# Mutating an antibody Fv against the minor tail protein

Target, the minor tail protein (possibly a single domain of it): MAVTAGIYPKMFESALLEEIKLDTDTVKVMLCTSASNAYSGRNTVKYKADVTNEVTGTGYTAGGVTLSGTRISSATGAVYTFDFSTDPVWTTSTITARYAVFYDDTPTNKPLLVWWDFGQDEISSSGNFTLTLSASGIFTLTAS

Starting Fv, numbered sequentially along each chain: VH: QVQLQESGPGLVKPSETLSLTCTVSGSFSSNYRWHWVRQPPGKGLEGLGVISYHGSAYYNSALMSRVTISKDNSKSQVSLKMSSLTAADTAVYYCARRTSGIGLDVWGQGTTVTVSS VL: DIQMTQSPSSLSASLGDRVTISCSASQGIGNYVNWYQQKPDGTVKLLIYYTNTLYSGVPSRFSGSGSGTDYTLTISSLQPEDIATYYCQQPYDFLTTFGGGTKLEIK

The predicted pose of the binder on its target:
Amino acid sequence: MAVTAGIYPKMFESALLEEIKLDTDTVKVMLCTSASNAYSGRNTVKYKADVTNEVTGTGYTAGGVTLSGTRISSATGAVYTFDFSTDPVWTTSTITARYAVFYDDTPTNKPLLVWWDFGQDEISSSGNFTLTLSASGIFTLTAS
Amino acid sequence: QVQLQESGPGLVKPSETLSLTCTVSGSFSSNYRWHWVRQPPGKGLEGLGVISYHGSAYYNSALMSRVTISKDNSKSQVSLKMSSLTAADTAVYYCARRTSGIGLDVWGQGTTVTVSS
Amino acid sequence: DIQMTQSPSSLSASLGDRVTISCSASQGIGNYVNWYQQKPDGTVKLLIYYTNTLYSGVPSRFSGSGSGTDYTLTISSLQPEDIATYYCQQPYDFLTTFGGGTKLEIK
């Protein structure tokens, strides 16, 4: 099973018009079902409230979980990296999810950052649902 | 089956630079971070630093002025350099693979380094 | 760096005993605690990650618990092959740190 991911195009509006601060803002990740517009609407959605069909189920709280640990929000050479040192986990959960949606929780409107498509429904049954961040982080931008 | 093997000099003089290499047989992908961990005689494990697949490195704050971790993806190798050695740097040195979402799940056998005049 | 304080530093127990080892972090670490076993020959193995998830191949007599800053490793029925030094470790930061270790001996 392969995860595909992308930056929401409207994130660049939010960043370049000073709505988000990825060095200090609280970042969250929520899970969405296969019925969601998390991917299909990716070119038009801008804010958390634009995304439909967030997961419900035991061990899941609306809005998802806060990214934690040490953050990277900086460039080294030509590459900007945005990353957190921990993987998000929903413990003792019974949920089914197709998408993960990362968003900035600090601004009032909660701008979207990145979507993940798991490629299939992923299921937990009274267990851990873990998002495995790659060693490359949530996203990178290469200036060249 | 992943295996890690540390190599380098066993005896080094004070003030010199230690150079160790970890050779990885098996997968060397962006899903991993590579750690160096040491253990002085009779003491516990001490993390020295970590390097990601893309080359970002983080170091133990007490040692960061003397330690450099690098990698060569084409040779599946991770290297440690530590300058200005003292007797306190005598230890067994391990490399370890950190699998995202899990932990340090593959360890090398360790190599003993003695710093003595 | 996040400090991990482990207790006791050494422990003697009889075969079949229930053994508990404690670990305390200098700040909240969100259940990001791993446990490692180091055999007398120096071999290090991952036992438990994310507080209470057993790594593949680890016997079910090993378990973990805790939250916030305080975590424990439990061996429900001590076996001869469990003679080792046990370390907690926080992967909450990119630079991980270890506890001081608990040397476990059998009476």

Nothing here was measured: all structures are computed, and each verdict on binding is a prediction from the modeled interface.

## Design 1

VH Gly101 to Ser plus VL Tyr50 to His, versus the incumbent (the best design so far, here the starting Fv), was a predicted tie. In CDR-H3, Ser101 kept glycine's backbone hydrogen bond to target Asp87, a bond that needs no side chain. In CDR-L2, the smaller histidine still touched target Val89 but no longer reached Thr91, suggesting that contact mattered little. Neither mutation was kept.

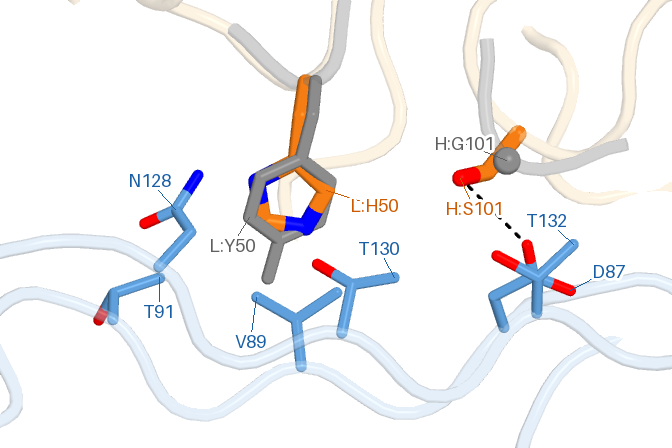
VH Gly101 to Ser and VL Tyr50 to His near target Asp87, Val89 and Thr91, with old side chains gray, new ones orange and target residues blue. Only one of the repeated predictions is pictured each time, with dashes for its possible hydrogen bonds; only those that persist from model to model count as bonds in the text.

## Design 2

Predicted affinity rose over the incumbent's with VL Tyr32 to Phe and VL Asp93 to Ala. Phe32, in CDR-L1, still leaned on target Thr86 but lacked the hydroxyl that had bonded to the Asp87 backbone. Ala93, in CDR-L3, gave up a hydrogen bond to target Thr70.

The gains came nearby: VH Arg98 bonded to the target Ser85 backbone, while VL Phe94 gained a backbone hydrogen bond to Thr70 and packing against Arg71. Shedding polar groups may have let the loops settle better, though neither mutation can be credited alone. Both were carried forward.

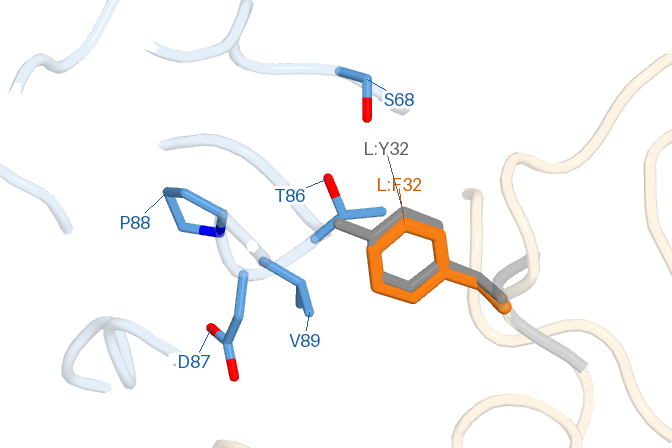
VL Tyr32 to Phe beside target Thr86 and Asp87.

## Design 3

The model said VH Arg33 to Tyr with VL Pro91 to His left binding about level with the incumbent. In CDR-H1, tyrosine replaced arginine's salt bridge to target Asp83 with a hydrogen bond and kept the packing on Ala135. A neutral donor was apparently enough for that carboxylate. His91, like the proline, only grazed target Ser85 and Thr86. The incumbent stayed.

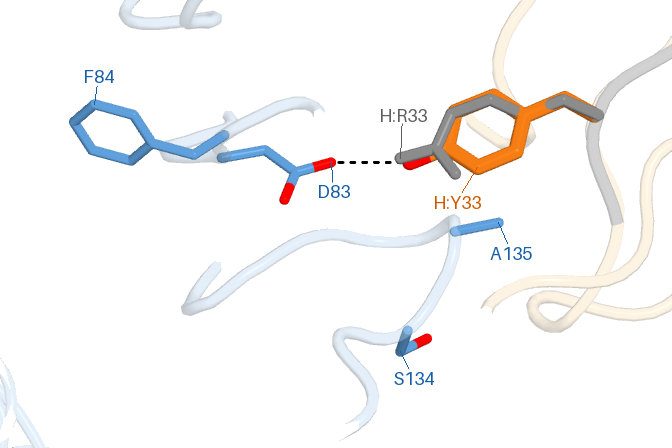
VH Arg33 to Tyr near target Asp83 and Ala135.

## Design 4

The predicted effect of VH Ser30 to Ala, VH Tyr58 to His and VH Gly101 to Tyr was a large drop from the incumbent. Ala30 kept the backbone hydrogen bond to target Ala135 but lost the one to Ser136. His58, in CDR-H2, still met target Ile72, though with a smaller, more polar ring. Tyr101 held the Asp87 bond and added contact with target Thr130.

Meanwhile, VH Ser100 traded its bonds to the target Leu133 and Ala135 backbone for ones to Asp87 and Thr132, and VH Arg33 came off Ala135. Bulk at 101 may have shifted CDR-H3, so new contacts came at the cost of established ones. The set was dropped.

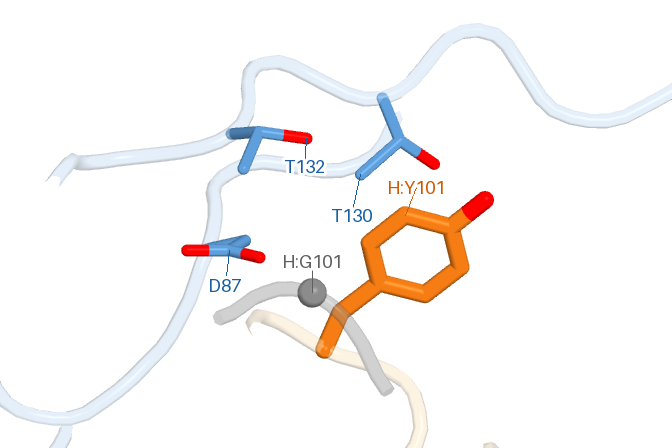
VH Gly101 to Tyr among target Asp87, Thr130 and Thr132.

## Design 5

Once VH Tyr58 to Leu, VH Ser100 to Val and VL Phe32 to Tyr were introduced, predicted binding fell far below the incumbent's. The model could not place the Fv reliably, so only the old contacts offer clues. Valine has no hydroxyl to replace Ser100's bonds to the target Leu133 and Ala135 backbone, and leucine removed the ring lying on Ile72. Tyr32 merely restored the starting residue, making the VH mutations likelier culprits. None was kept.

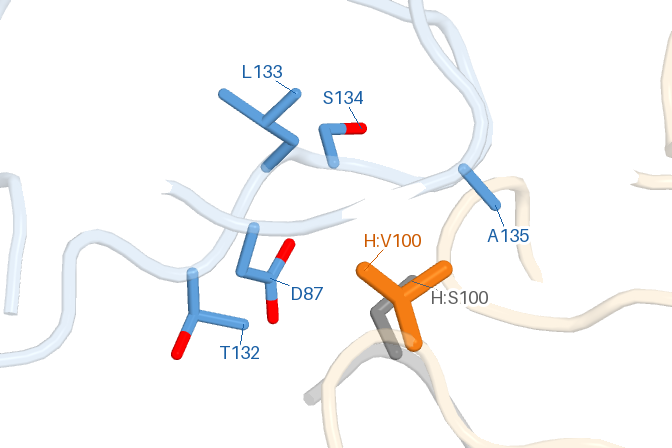
VH Ser100 to Val near target Leu133 and Ala135, overlaid on the incumbent's pose.

## Design 6

VH Tyr32 to Met, VH Gly101 to Lys and VL Phe94 to Trp, versus the incumbent: the predicted advantage went to the incumbent. Met32 lost tyrosine's faint touch on target Ala135. Lys101 lost the backbone bond to target Asp87, and its positive charge yielded no salt bridge there. Trp94 preserved most of phenylalanine's packing and added a bond to the target Thr70 backbone, but lost Arg71.

VH Ser30, Arg33 and Ser100 also shed contacts with target Ala135 or Ser136. Loosening along that loop plausibly explained the decline, and the design was set aside.

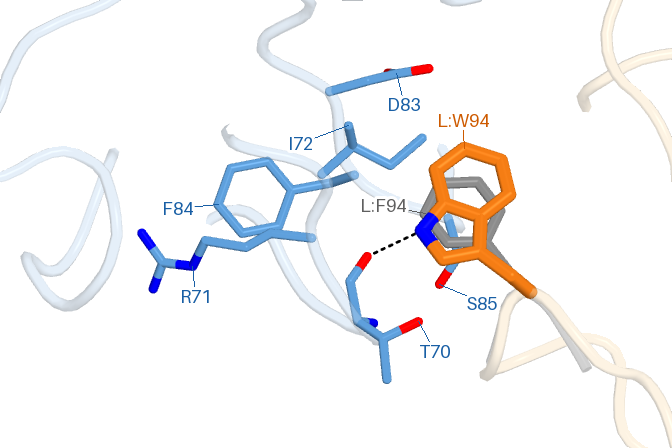
VL Phe94 to Trp against target Thr70, Ile72, Asp83 and Phe84.

## Design 7

Following VL Phe32 to Ser, VL Pro91 to Ser and VL Tyr92 to Asn, expected affinity decreased sharply from the incumbent's. No dependable binding geometry emerged. Tyr92 had covered target Ser68, Gly69 and Thr86 while bonding to Gly69 and Ser85, and Phe32 had also rested on Thr86. Pro91 had contributed little direct contact. Small polar residues probably could not cover these loops as the rings had. The incumbent remained.

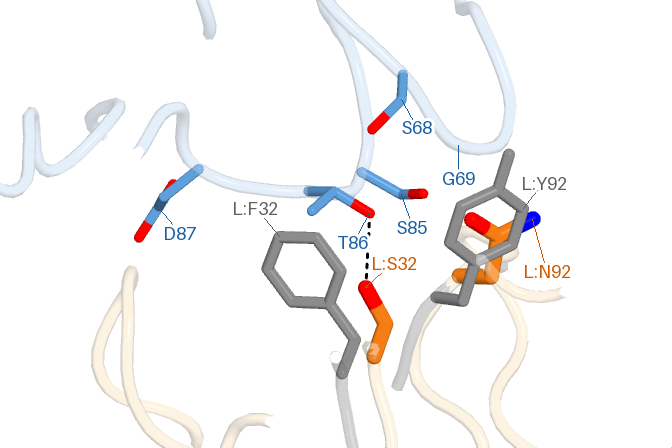
VL Tyr92 to Asn and VL Phe32 to Ser near target Ser68, Gly69 and Thr86.

## Design 8

According to the model, VH Tyr58 to Arg, VH Arg98 to Gly and VL Phe32 to Leu greatly weakened the interface relative to the incumbent. The pose was too uncertain to read. Arg58 put a charge where a ring had met hydrophobic target Ile72, Gly98 deleted the side chain bonding to the Ser85 backbone, and Leu32 altered the packing on Thr86. Any of these could have hurt, and all were discarded.

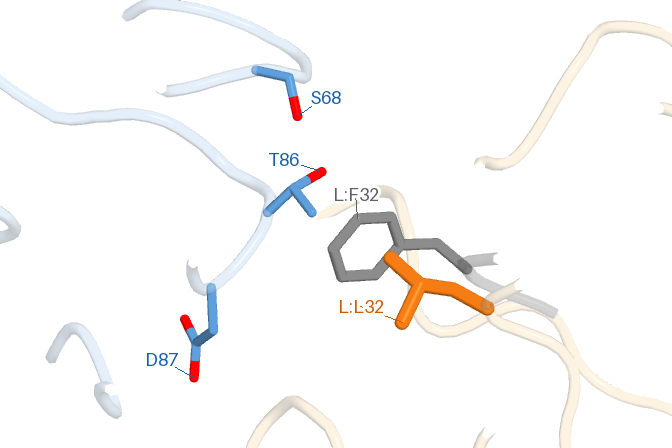
VL Phe32 to Leu beside target Thr86 and Asp87.

## Design 9

Judged against the incumbent, the computed effect of VL Thr53 to Val and VL Tyr92 to Phe was neutral. Position 53, in CDR-L2, only brushed target Asn128 either way. Phe92 lost the hydroxyl's bond to the target Gly69 backbone, yet retained the packing on Ser68, Gly69 and Thr86 and the backbone bond to Ser85. The ring therefore seemed more important than its hydroxyl. The incumbent was unchanged.

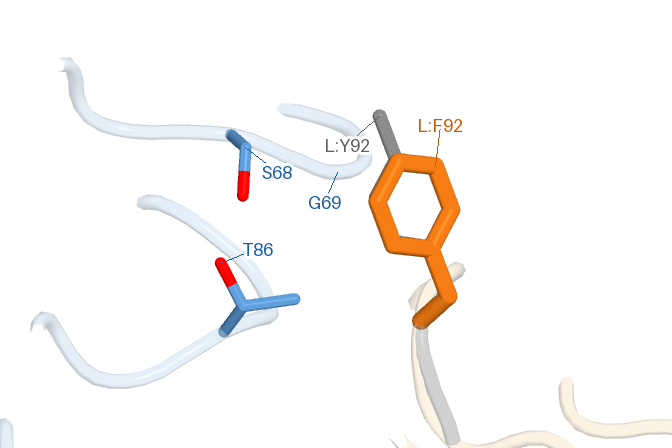
VL Tyr92 to Phe against target Ser68, Gly69 and Thr86.

## Design 10

With VH Ser30 to Trp, VH Tyr58 to Thr and VL Tyr92 to Thr in place, the predicted interaction was far weaker than the incumbent's. There was no trustworthy docked structure. Short, branched threonines replaced the rings on target Ile72 and the Ser68 loop, likely leaving both poorly covered. Tryptophan may also have crowded the close backbone approach to target Ala135 and Ser136. Nothing was carried forward.

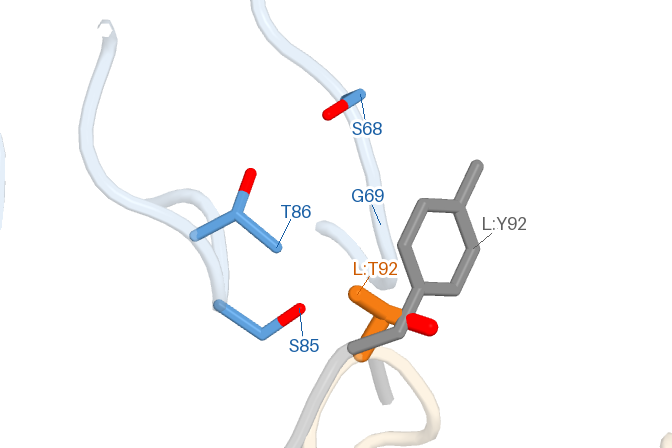
VL Tyr92 to Thr near target Ser68, Gly69 and Thr86, superimposed on the incumbent's pose.

## Design 11

VH Ser30 to Asn, VH Ser56 to Pro and VL Phe32 to Arg, versus the incumbent: the predicted advantage went to the variant. In CDR-H2, Pro56 packed against target Ile72 and Thr76, which serine had hardly reached. Its nonpolar ring suits that strand surface and may have stiffened the loop. Arg32 maintained the packing on target Thr86 and restored a bond to the Asp87 backbone, as a long chain with a donor tip can.

Asn30 kept the backbone bond to target Ala135 but not to Ser136, and VH Arg98 lost its bond to Ser85. The gains evidently outweighed these losses, though their shares are unknown. This became the incumbent.

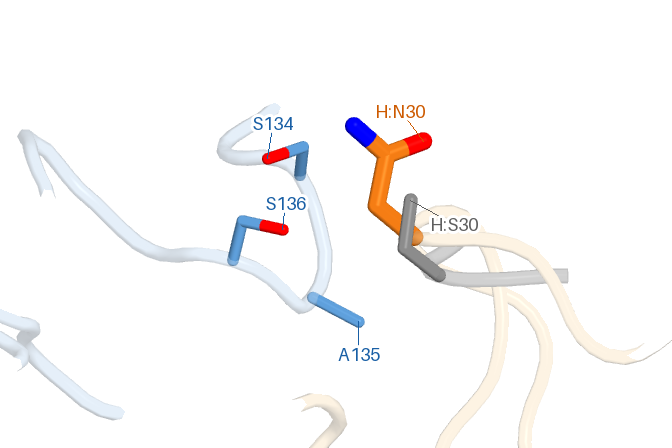
VH Ser30 to Asn alongside target Ala135 and Ser136.

## Design 12

Modeled affinity after VH Pro56 to Gly, VH Gly101 to Arg and VL Tyr92 to Phe decreased steeply from the incumbent's. The model settled on no credible pose. Phe92 had been tolerated in design 9, so suspicion fell on the VH pair. Gly56 removed the packing on target Ile72 and Thr76, and Arg101 added bulk where glycine had just skimmed Asp87 and Thr132. The incumbent held.

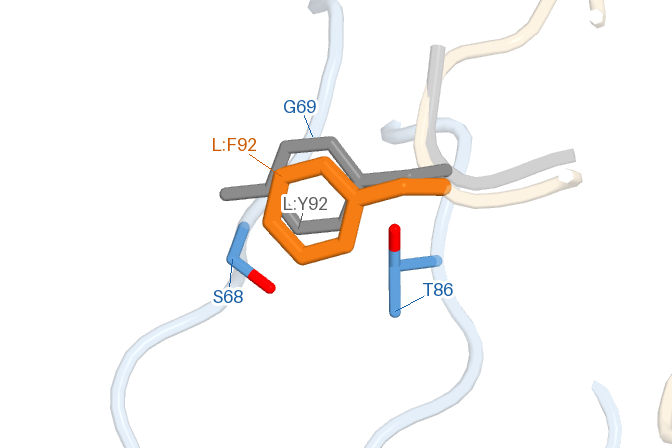
VL Tyr92 to Phe near target Ser68, Gly69 and Thr86.

## Design 13

The model had VH Pro56 to Ile with VL Phe94 to Lys binding far more weakly than the incumbent. The complex could not be placed with confidence. Phe94 had nestled among target Thr70, Arg71, Ile72, Asp83, Phe84 and Ser85, and a flexible, charged lysine would probably fill that patch badly, even with Asp83 nearby. Isoleucine kept position 56 nonpolar but lacked proline's backbone constraint. Both were dropped.

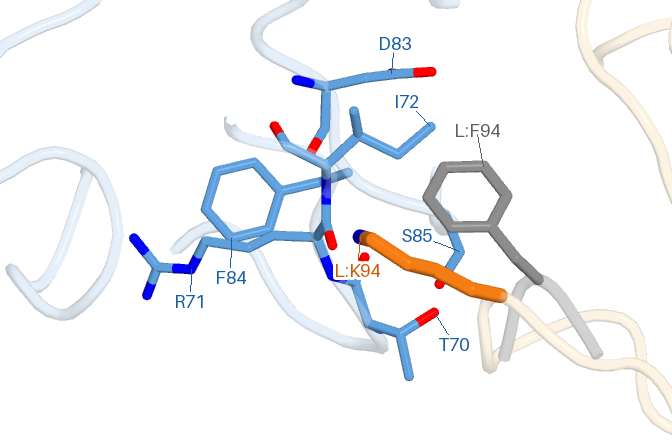
VL Phe94 to Lys near target Ile72, Asp83 and Phe84, laid onto the incumbent's pose.

## Design 14

The expected effect of VL Pro91 to Asp and VL Thr96 to Ala was an improvement on the incumbent. Asp91 only grazed target Ser85 and Thr86, and position 96 had no stable target contact before or after. Elsewhere, VH Asn30 gained packing on target Ser136, while VH Arg33 and Ser100 lost contacts with Ala135. These contacts do not explain the gain, though an indirect effect on CDR-L3 shape is possible. Both mutations were carried forward.

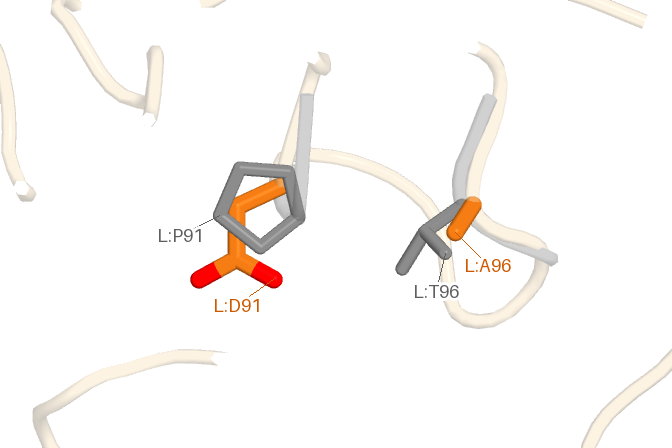
VL Pro91 to Asp and VL Thr96 to Ala, with no target residue close enough to be drawn.

## Design 15

Once VH Arg33 to Met, VH Arg98 to Asn and VH Gly101 to Leu were introduced, predicted binding weakened drastically against the incumbent. No reliable arrangement was found. The old residues had only fringe contacts: Arg33 near target Asp83, Ser85 and Ala135, Arg98 near Ser85, and Gly101 near Asp87 and Thr132. Those hardly account for the collapse. Losing positive charge near the target's aspartates, or crowding CDR-H3, may have contributed. The set was discarded.

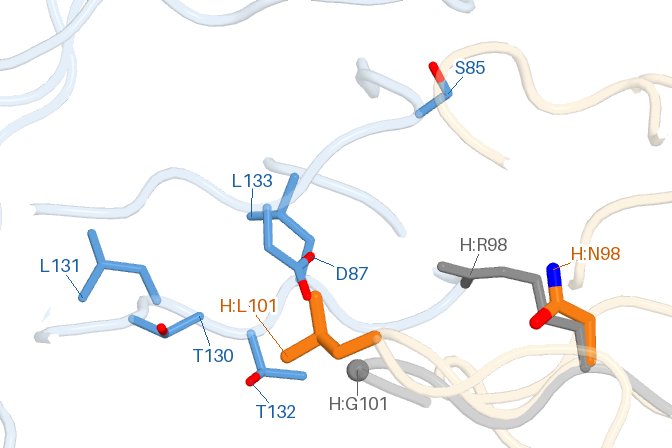
VH Gly101 to Leu and VH Arg98 to Asn near target Ser85, Asp87 and Thr132, overlaid on the incumbent's pose.

## What this target wants

The overall best was design 14, with a confidently modeled interface and predicted binding far better than the starting Fv's. It carried VH Asn30 and Pro56, plus VL Arg32, Asp91, Ala93 and Ala96.

Final sequence: VH: QVQLQESGPGLVKPSETLSLTCTVSGSFSNNYRWHWVRQPPGKGLEGLGVISYHGPAYYNSALMSRVTISKDNSKSQVSLKMSSLTAADTAVYYCARRTSGIGLDVWGQGTTVTVSS VL: DIQMTQSPSSLSASLGDRVTISCSASQGIGNRVNWYQQKPDGTVKLLIYYTNTLYSGVPSRFSGSGSGTDYTLTISSLQPEDIATYYCQQDYAFLATFGGGTKLEIK

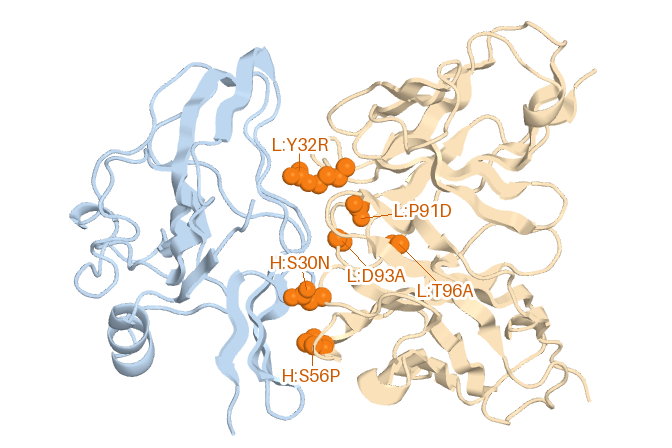
The final complex, with the target pale blue, the Fv pale orange and side chains that differ from the start as orange spheres.

The predictions favored aromatic rings at VL 94, on the patch around target Ile72 and Phe84, and at VL 92, over Ser68, Gly69 and Thr86. VH Tyr58 covered Ile72 and bonded to the Arg71 backbone, with VH Pro56 packing alongside. At VL 32, the best design used arginine to combine packing on Thr86 with a bond to the Asp87 backbone.

Along the target loop from Leu133 to Ser136, the model favored compact hydrogen-bonding residues: VH Ser100 at Leu133, and VH Asn30 and His54 at Ser136, with VH Tyr53 resting on Ala135. The final interface relied on packing and hydrogen bonds, many to the target backbone, rather than salt bridges.

The predictions argued against anything larger than serine at VH 101, against replacing VH Tyr58, Pro56, Arg98 or Ser100, and against losing the rings at VL 92 or 94. Every mutation was tested in combination, so these are patterns across designs, with no single residue's effect isolated.